User: A tyrosine stands on a helix of this target, a DUF3168 domain-containing protein from Rhodobacterales, with a methionine and an aspartate nearby. How does a nanobody fit against that surface? Both chains are numbered sequentially, without an antibody scheme.

Target: MSYATSAALQMAIYDALQSDSAVSSVLSGHIYDALPSGSLPAIYALIGTEEARDRSDKTHSATLYLVTIRVISESAGFVGAKQAAGAICDAILGSNMVMTRGAISGCWFDRAYARSLKSGGREVSLRFRFHVDDRAITTV

Starting nanobody: QVQLVESGGGLVQAGGSLRLSCAASGFTFRNYVMYWYRQAPGKEREWVAAIMASSGRAEYADSVKGRFTISRDNAKNTVYLQMNSLKPEDTAVYYCYVKHNRQYWGQGTQVTVSA

Predicted structure:
């Protein structure tokens, strides 16, 4: 069991989203692992909370990560946030993500929910499952 | 067109220091994770360090933690690698890397650490 691949996974997810043309078209590069100070753009994605669960056996080190990506929009109505969420799903599930440590051996959509925010905006929250093996040597 | 140009390599004695630079152009630099990799003769290219775009958090390979420091200057579109307490096993060609719309590599800069 190890959390040692967590940062490598976060970088790979971030790269997959920033490198994807459909995501870029909707979010204009507004993808964050930490919210910037000052005003926020009208729509953005935040790579949010994660949970890690051991999936190792006697001969194999593995971790299941549950990673949340939140799309936040100031617009009334869900169309913009849902368009960005769809693009994010396609980018994550269709991407060959290379990690600096470990390797992704499985990636699945887990769940989503959509809600209105007190600010008048909208949120679509996406959760993905990543099965990560720590015994693979990654070559870029 | 994305371009990455490394500089600052050279010959140094063990225990010495070098600072590498990578000038980037052709993309919105501040939005991307920037990476250093290295490749020693007869070995596969290996990851050395990375620096996040928004948080600025740095991550390091275990072999260089405490000796190397990655930093970035978004106003100059430049990423740096400060290498201290150099060892002969640090001898390699050092590459700057970004995943933009595809993978981009610089030409590399040679670092040679003599015993």
């Amino acid at each position: 069991m190890s959390y040692a691949t967590s940062a490598a996974l976060q970088m790979a997810i971030y790269d997959a989203l920033q490198s994807d043309s459909a995501v870029s078209s909707v979010l204009s590069g507004h993808i964050y692992d930490a919210l910037p100070s000052g005003s926020l753009p009208a729509i953005y994605a935040l790579i949010g909370t994660e949970e890690a669960r051991d999936r190792s056996d006697k001969t194999h080190s593995a971790t299941l990560y549950l990673v949340t990506i939140r799309v936040i929009s100031e617009s009334a109505g869900f169309v913009g946030a849902k368009q960005a969420a769809g693009a994010i799903c396609d980018a994550i599930l269709g991407s060959n993500m290379v990690m600096t440590r470990g390797a992704i051996s499985g990636c699945w959509f887990d769940r989503a929910y959509a809600r209105s925010l007190k600010s008048g905006g909208r949120e679509v929250s996406l959760r993905f499952r990543f099965h990560v093996d720590d015994r693979a040597i990654t070559t870029v | 067109q994305v371009q990455l140009v490394e500089s600052g390599g050279g010959l140094v004695q063990a225990g010495g220091s070098l600072r590498l630079s990578c000038a980037a152009s052709g993309f919105t630099f501040r939005n991307y994770v920037m990476y250093w990799y290295r490749q020693a003769p007869g070995k596969e290219r290996e990851w050395v360090a990375a620096i996040m775009a928004s948080s600025g958090r740095a991550e390091y390979a275990d072999s260089v933690k405490g000796r190397f420091t990655i930093s970035r200057d978004n106003a100059k579109n430049t990423v740096y690698l400060q290498m201290n307490s150099l060892k002969p096993e640090d001898t390699a060609v050092y590459y700057c890397y970004v995943k933009h719309n595809r993978q981009y590599w610089g030409q590399g800069t040679q670092v040679t650490v003599s015993a």

Reply: That tyrosine is Tyr14, flanked by Met11, Asp15 and Gln18, with Asp33 on a neighbouring loop. The nanobody meets them mainly through CDR1 and CDR2. All structures and outcomes here are model predictions, so experiments might show something different.

User: What does p.Tyr32Phe/p.Ala50Met/p.Tyr97Leu do? The binder's Tyr32 rests on target Gln18 and hydrogen-bonds to its backbone, Ala50 touches target Met11, and Tyr97 has no steady contact.

Reply: It ranks far lower than the start. No reliable pose emerges, so the loss cannot be traced to one swap.

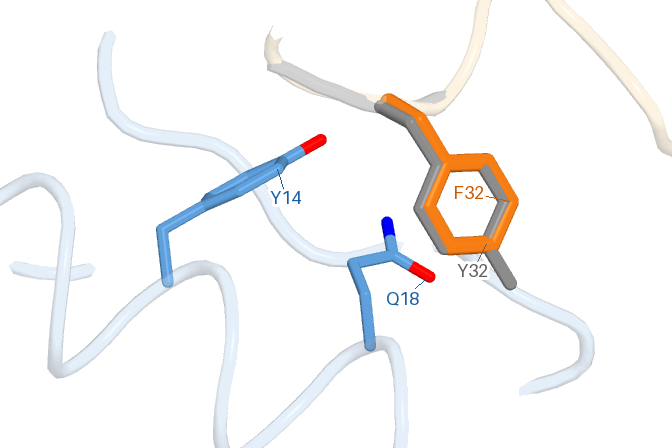
The p.Tyr32Phe swap is laid onto the earlier pose near Tyr14 and Gln18, with the old side chain gray, the new one orange and target residues blue. The close-ups each come from a single predicted structure, whose polar contacts are dashed; only those that persist from model to model count as bonds in the text.

User: And p.Gln103Trp, at a CDR3 position with no lasting target contact?

Reply: This is expected to be a much weaker binder. Trp103 finds no partner either, while framework Tyr37 and Trp105 let go of target Val140. Any effect is probably indirect.

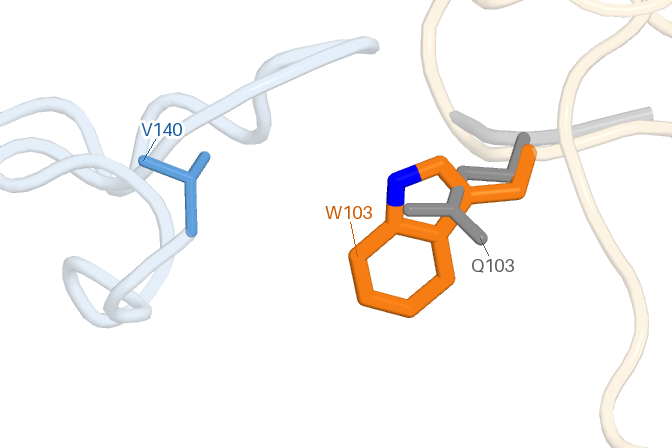
The p.Gln103Trp swap is shown with target Val140.

User: Next is p.Tyr32Val/p.Val33Ala/p.Tyr35Lys. Binder Tyr32 contacts target Gln18, Val33 lies against target Tyr14, and Tyr35 hydrogen-bonds to target Asp15 while touching Thr100.

Reply: It is far inferior by the score and has no dependable pose. Stripping so much packing surface from CDR1 may be responsible.

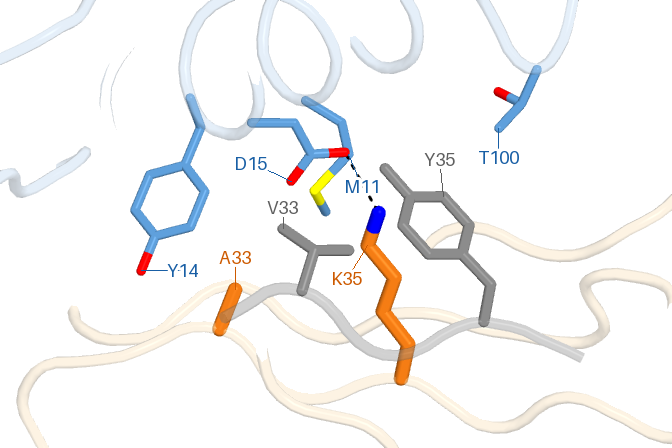
The p.Val33Ala/p.Tyr35Lys swaps appear with target Met11, Tyr14, Asp15 and Thr100.

User: What about p.Thr28Ile/p.Asn31Arg/p.His100Lys? Binder Thr28 has no steady partner, Asn31 bonds through its backbone to target Tyr14 and Gln18, and His100 grazes target Ser19.

Reply: It ranks much lower. The model cannot place it confidently, leaving no contacts to explain why.

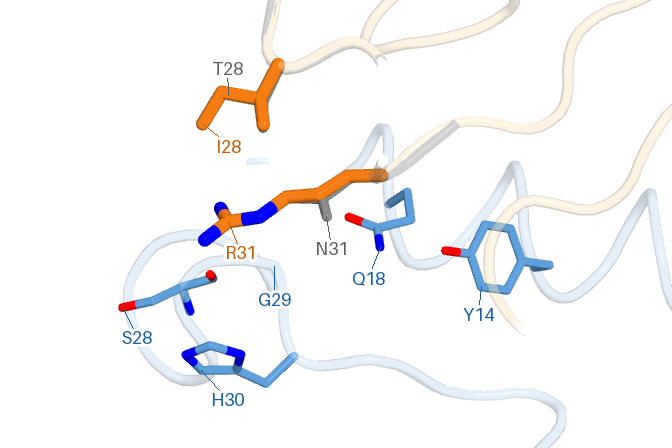
The p.Thr28Ile/p.Asn31Arg swaps are laid onto the earlier pose near target Tyr14, Gln18 and Ser28.

User: And p.Asn31Arg/p.Val33Ile/p.His100Lys, which changes the same Asn31 and His100, plus the Val33 beside target Tyr14?

Reply: This is predicted to bind more tightly and becomes the best design so far. Ile33 reaches target Met11 as well as Tyr14. Arg31 keeps the backbone bonds and adds contacts with target Ser28 and Gly29, while Lys100 still only grazes Ser19. Binder Asp62 gains a salt bridge to target Arg101, though the Val140 contacts and binder Tyr32's hydrogen bond go. Since the previous trial shared the other swaps, the difference lies in gaining Ile33, keeping Thr28, or both. Isoleucine's extra carbon plausibly fills a hydrophobic gap.

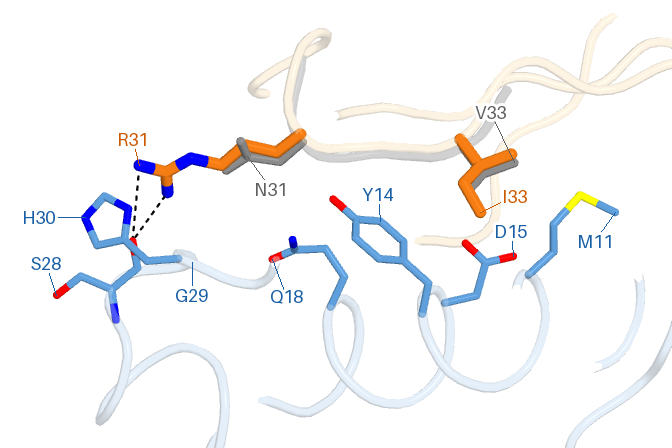
The p.Asn31Arg/p.Val33Ile swaps are shown with target Met11, Tyr14, Gln18, Ser28 and Gly29.

User: From that design, what does p.Arg31Gly do? Arg31 contacts target Tyr14, Gln18, Ser28 and Gly29.

Reply: It ranks lower, and the pose shifts. Gly31 bonds backbone to backbone with target Asp33, CDR1 moves against target Pro36, and binder Tyr35 leaves Asp15. Glycine's flexibility may unsettle the loop.

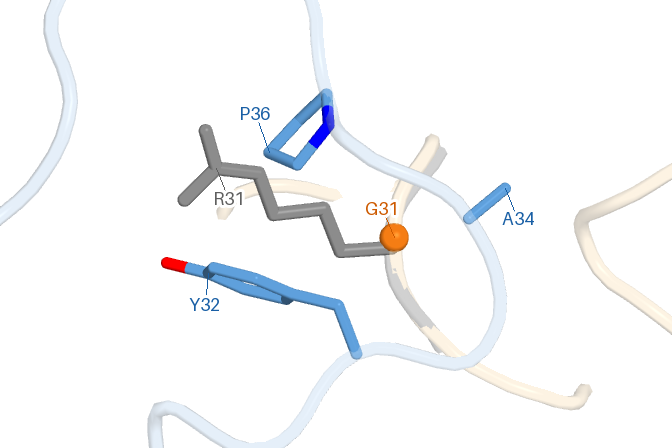
The p.Arg31Gly swap is shown near target Tyr32, Ala34 and Pro36, with the old binder laid onto the new pose.

User: How does p.Arg31Tyr/p.Tyr35Ala/p.Ser54Lys fare? Binder Arg31 has those same contacts, Tyr35 holds target Asp15, and Ser54 hydrogen-bonds to target Asp33.

Reply: It is expected to be a far weaker binder, with no trustworthy pose. All these positions supplied hydrogen bonds, so any could matter.

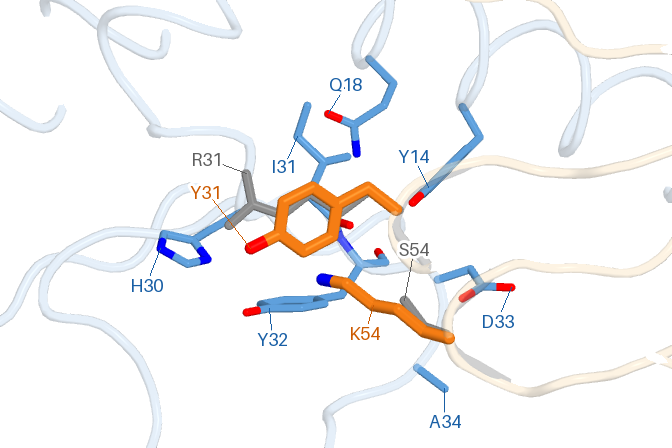
The p.Arg31Tyr/p.Ser54Lys swaps are laid onto the earlier pose near target Tyr14, Gln18 and Asp33.

User: What of p.Tyr32Leu/p.Ser54Asp/p.Arg57Lys? Binder Tyr32 rests on target Gln18, while Ser54 and Arg57 hydrogen-bond to target Asp33 and Gln10, respectively.

Reply: By the score it is much inferior. Leu32 still touches Gln18, but Lys57 loses Gln10, and Arg31 loses its bonds to Gln18 and Ser28. Asp54 touches target Tyr32 and sits near Asp33, where repulsion between like charges probably contributes.

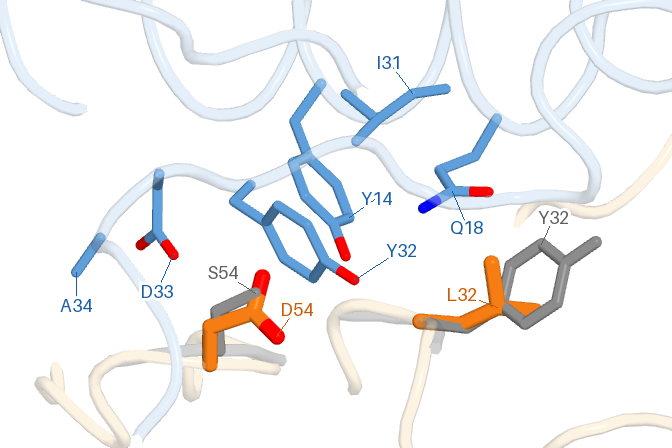
The p.Tyr32Leu/p.Ser54Asp swaps appear with target Gln18, Tyr32 and Asp33.

User: And p.Tyr32Leu/p.Ile33Leu/p.Glu59Ile? Binder Tyr32 meets target Gln18, Ile33 meets Met11 and Tyr14, and Glu59 meets Ala7 and Met11.

Reply: The design ranks far lower. Each new side chain keeps those partners, but binder Ala50 and Met52 lose Met11. The altered shapes may spoil the fit around that methionine.

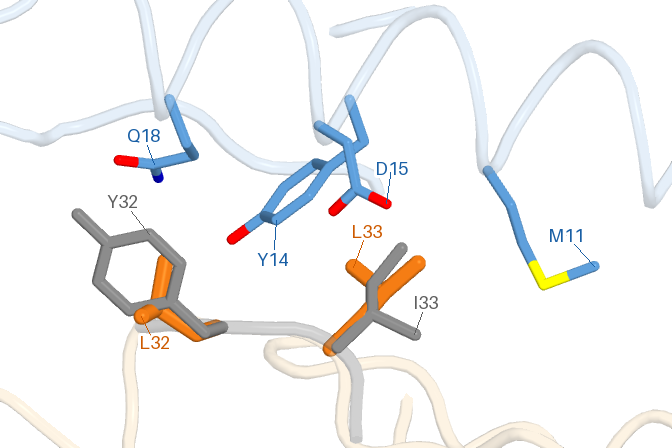
The p.Tyr32Leu/p.Ile33Leu swaps are shown with target Met11, Tyr14 and Gln18.

User: What happens with p.Glu59Lys alone, in that CDR2 spot against target Ala7 and Met11?

Reply: It is predicted to bind much more weakly. Lys59 touches the same residues, so the contacts don't explain it. The negative charge may matter, since the isoleucine variant also lacked it.

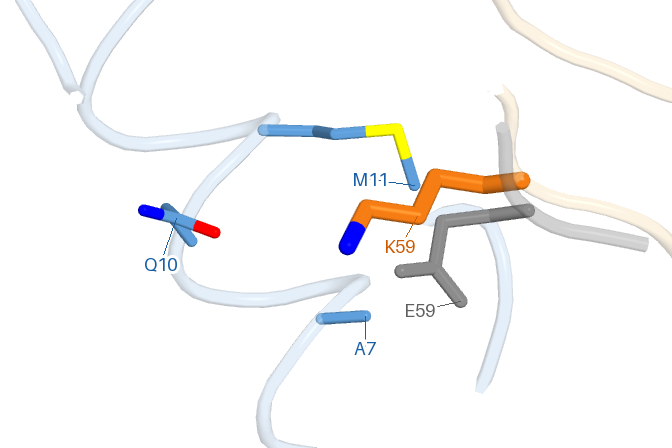
The p.Glu59Lys swap appears with target Ala7, Gln10 and Met11.

User: And p.Asn101Gly, where the CDR3 asparagine just brushes target Ser19?

Reply: It ranks about the same and is not kept. Gly101 makes a backbone hydrogen bond to Ser19, while binder Asp62 loses its salt bridge to target Arg101. The asparagine side chain seems dispensable.

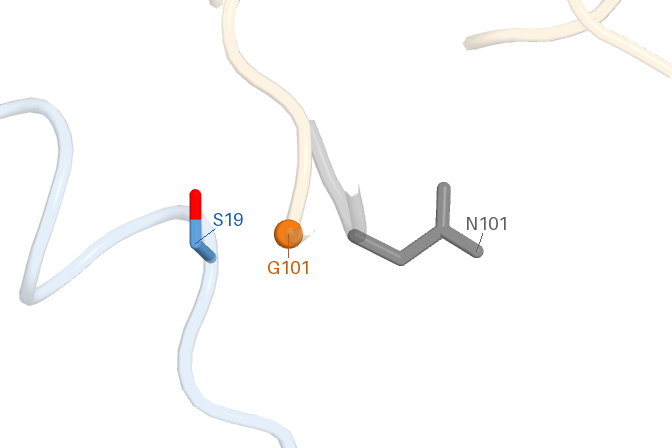
The p.Asn101Gly swap is shown beside target Ser19.

User: What about p.Tyr35Ala by itself? Tyr35 hydrogen-bonds to target Asp15 and packs against it and Thr100.

Reply: A much weaker binder is expected, and no convincing pose remains. This isolates Tyr35, whose ring and hydroxyl likely anchor the nanobody at Asp15. It could also account for the earlier losses involving this position.

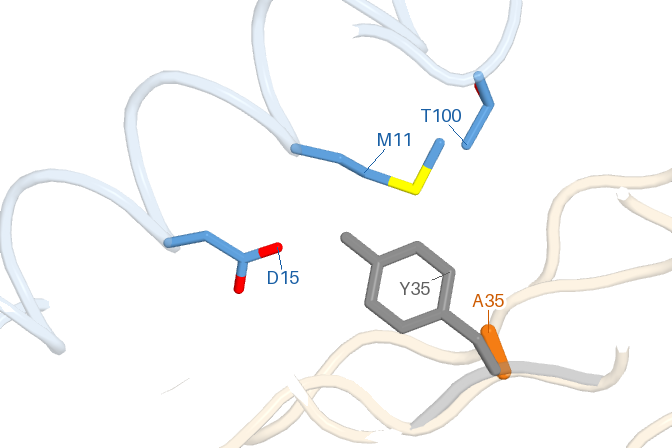
The p.Tyr35Ala swap is laid onto the earlier pose near target Met11, Asp15 and Thr100.

User: How about p.Met52Tyr? This CDR2 methionine lies against target Met11 and Asp33.

Reply: It is superior by the score and becomes the best design so far. Tyr52 keeps those contacts, reaches target Tyr14 and hydrogen-bonds to Gln10. Binder Arg57 gains a salt bridge to Asp33, and binder Tyr32 bonds to Gln18 again. Ala53 leaves Tyr14, and Ser54 and Ser55 give up some bonding to Asp33. Added aromatic packing and polar contacts probably outweigh those losses.

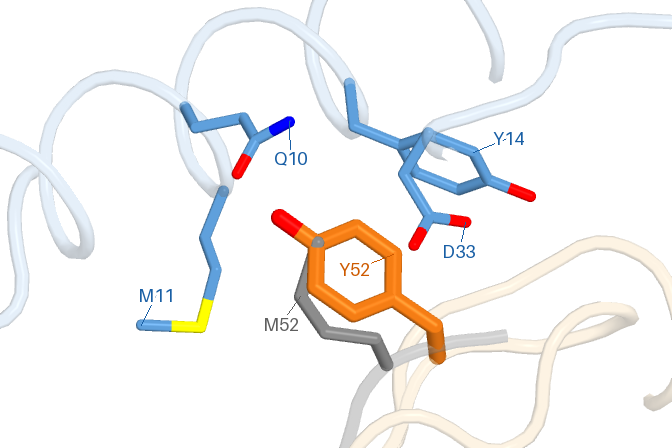
The p.Met52Tyr swap appears with target Gln10, Met11, Tyr14 and Asp33.

User: Building on that, what does p.Ile33Tyr/p.Ser54Asn/p.Ser55Asn do? Binder Ile33 packs against target Met11 and Tyr14, Ser54 skims target Tyr32, and Ser55 bonds to target Asp33.

Reply: It ranks much lower. Tyr33 keeps the packing and bonds to Gln10 and Asp33, but both asparagines make only glancing contact. Binder Tyr52 loses Tyr14, and Arg57 loses Gln10 and Asp33. The larger ring may displace its neighbours.

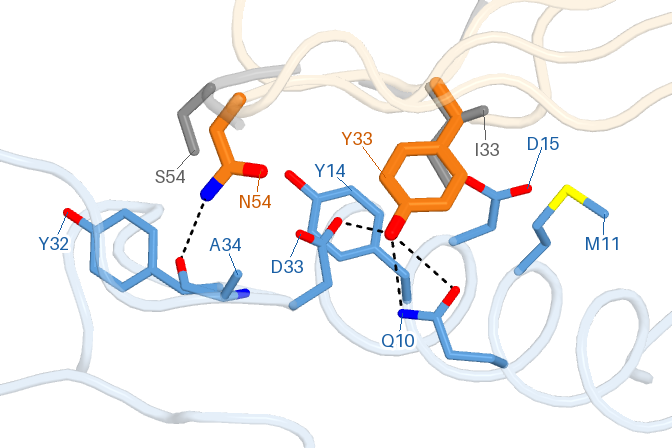
The p.Ile33Tyr/p.Ser54Asn swaps are shown with target Gln10, Met11, Tyr14 and Asp33.

User: And p.Ile33Tyr/p.Tyr52His/p.Arg57Leu? Binder Ile33 and Tyr52 share target Met11 and Tyr14, while Tyr52 and Arg57 both reach Gln10 and Asp33.

Reply: Far weaker binding is predicted. Tyr33 still packs, and both it and His52 bond to Asp33, but Ser55 loses that partner and Leu57 has no steady contact. The new bonds apparently cannot replace the lost packing and salt bridge.

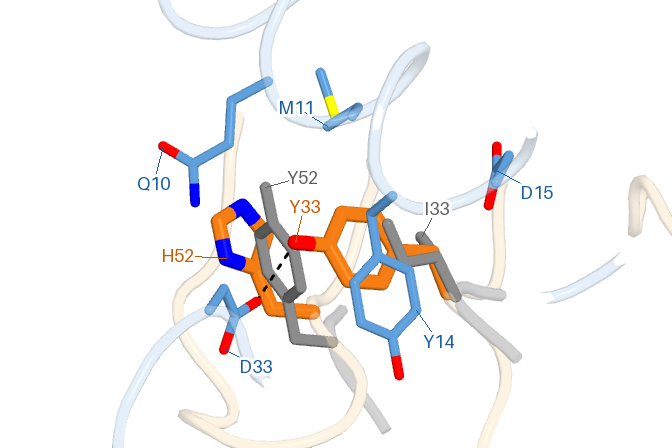
The p.Ile33Tyr/p.Tyr52His swaps appear with target Gln10, Met11, Tyr14 and Asp33.

User: What comes of p.Arg31Ser/p.Tyr52Met/p.Ser54Trp? Binder Arg31 contacts target Tyr14, Gln18, Ser28 and Gly29, Tyr52 spans Gln10, Met11, Tyr14 and Asp33, and Ser54 skims target Tyr32.

Reply: This is expected to be a stronger binder and is now the best design so far. Trp54 packs against target Tyr14, Tyr32 and Pro36, with hydrogen bonds to Tyr14, Ile31 and Asp33. Ser31 keeps the backbone bonds to Tyr14 and Gln18, and Met52 keeps Met11 and Asp33. Binder Ala53 returns to Tyr14, though Arg57's salt bridge goes. The broad indole ring plausibly fills the space between helix and loop, but no variant isolates it.

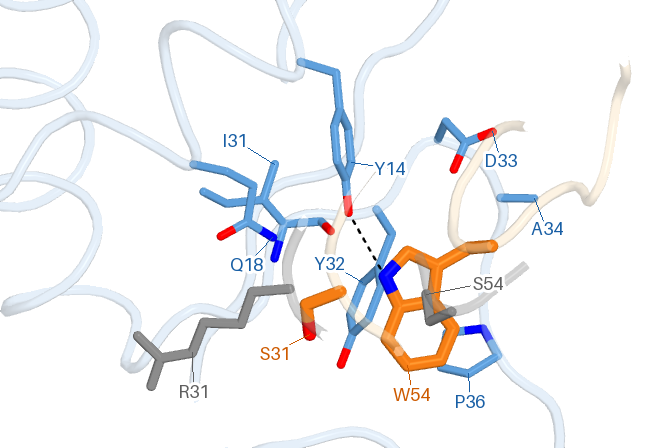
The p.Arg31Ser/p.Ser54Trp swaps are shown with target Tyr14, Gln18, Ile31, Tyr32, Asp33 and Pro36.

User: From there, what about p.Ile33Leu/p.Lys99Arg/p.Asn101Tyr? Binder Ile33 sits on target Met11 and Tyr14, Lys99 lightly touches Asp15 and Ser19, and Asn101 brushes Ser19.

Reply: It is far inferior by the score. Arg99 rests on Asp15, and Tyr101 on target Ser19 and Ser21, but Leu33 trades Tyr14 for Asp15 and binder Met52 loses Met11. That contact also went in the earlier Leu33 variant, suggesting that leucine's branching fits poorly.

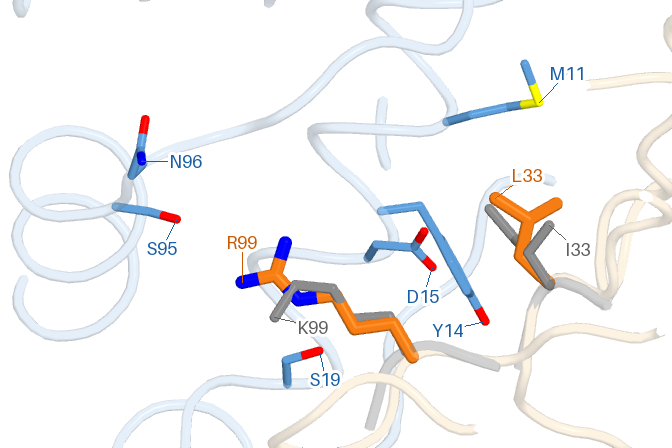
The p.Ile33Leu/p.Lys99Arg swaps appear with target Met11, Tyr14, Asp15 and Ser19.

User: And p.Tyr32Arg/p.Ala53Tyr/p.Gln103Asp? Binder Tyr32 lies on target Gln18, Ala53 on Tyr14, and Gln103 has no steady partner.

Reply: It ranks far lower. Arg32 and Tyr53 both bond to Gln18, Tyr53 also reaches target Ile31, and Asp103 stays clear. However, binder Ser31 loses its backbone bonds to Tyr14 and Gln18, and Met52 leaves Asp33. The new side chains may push CDR1 out of place.

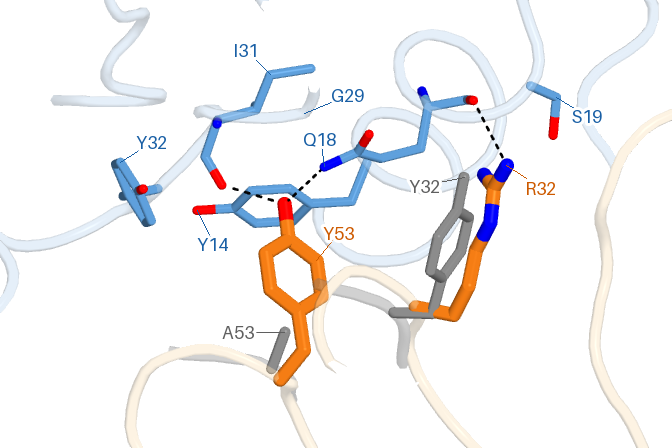
The p.Tyr32Arg/p.Ala53Tyr swaps are shown with target Tyr14, Gln18 and Ile31.

User: Which design is best overall, and what does this target want?

Reply: The best carries p.Asn31Ser/p.Val33Ile/p.Ser54Trp/p.His100Lys relative to the start. It ranks far higher, with a confidently predicted interface.

Final nanobody: QVQLVESGGGLVQAGGSLRLSCAASGFTFRSYIMYWYRQAPGKEREWVAAIMAWSGRAEYADSVKGRFTISRDNAKNTVYLQMNSLKPEDTAVYYCYVKKNRQYWGQGTQVTVSA

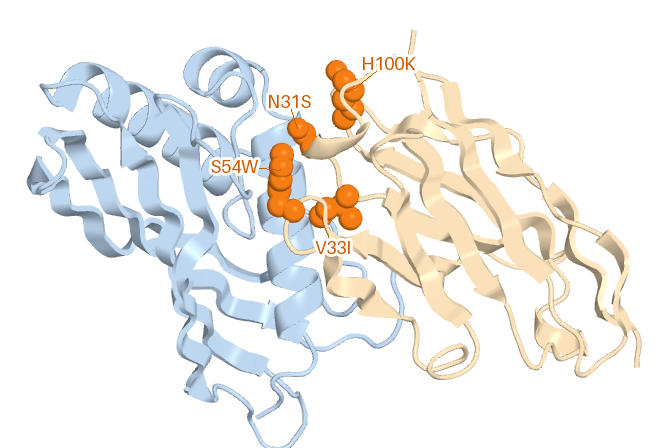
The whole final complex shows the target in pale blue, the binder in pale orange and side chains that differ from the start as orange spheres.

The predictions favor close packing around target Met11 and Tyr14, edged with hydrogen bonds. In CDR1, that means isoleucine at 33, tyrosine at 35 for Asp15, and a residue at 31 whose backbone stays bonded to Tyr14 and Gln18. Tyrosine at 32 covers Gln18, though it is never changed alone.

In CDR2, they favor methionine or tyrosine at 52 against Met11, with methionine accompanying tryptophan at 54 between Tyr14 and the target's loop. Alanine at 53 sits on Tyr14, serine at 55 bonds to Asp33, and glutamate at 59 lies against Ala7 and Met11. Framework Trp47 rests on target Thr100.

Single swaps argue against glycine at 31, alanine at 35, lysine at 59 and tryptophan at 103. Combined swaps more tentatively warn against leucine or tyrosine at 33, and against an acidic residue at 54, next to the target's Asp33.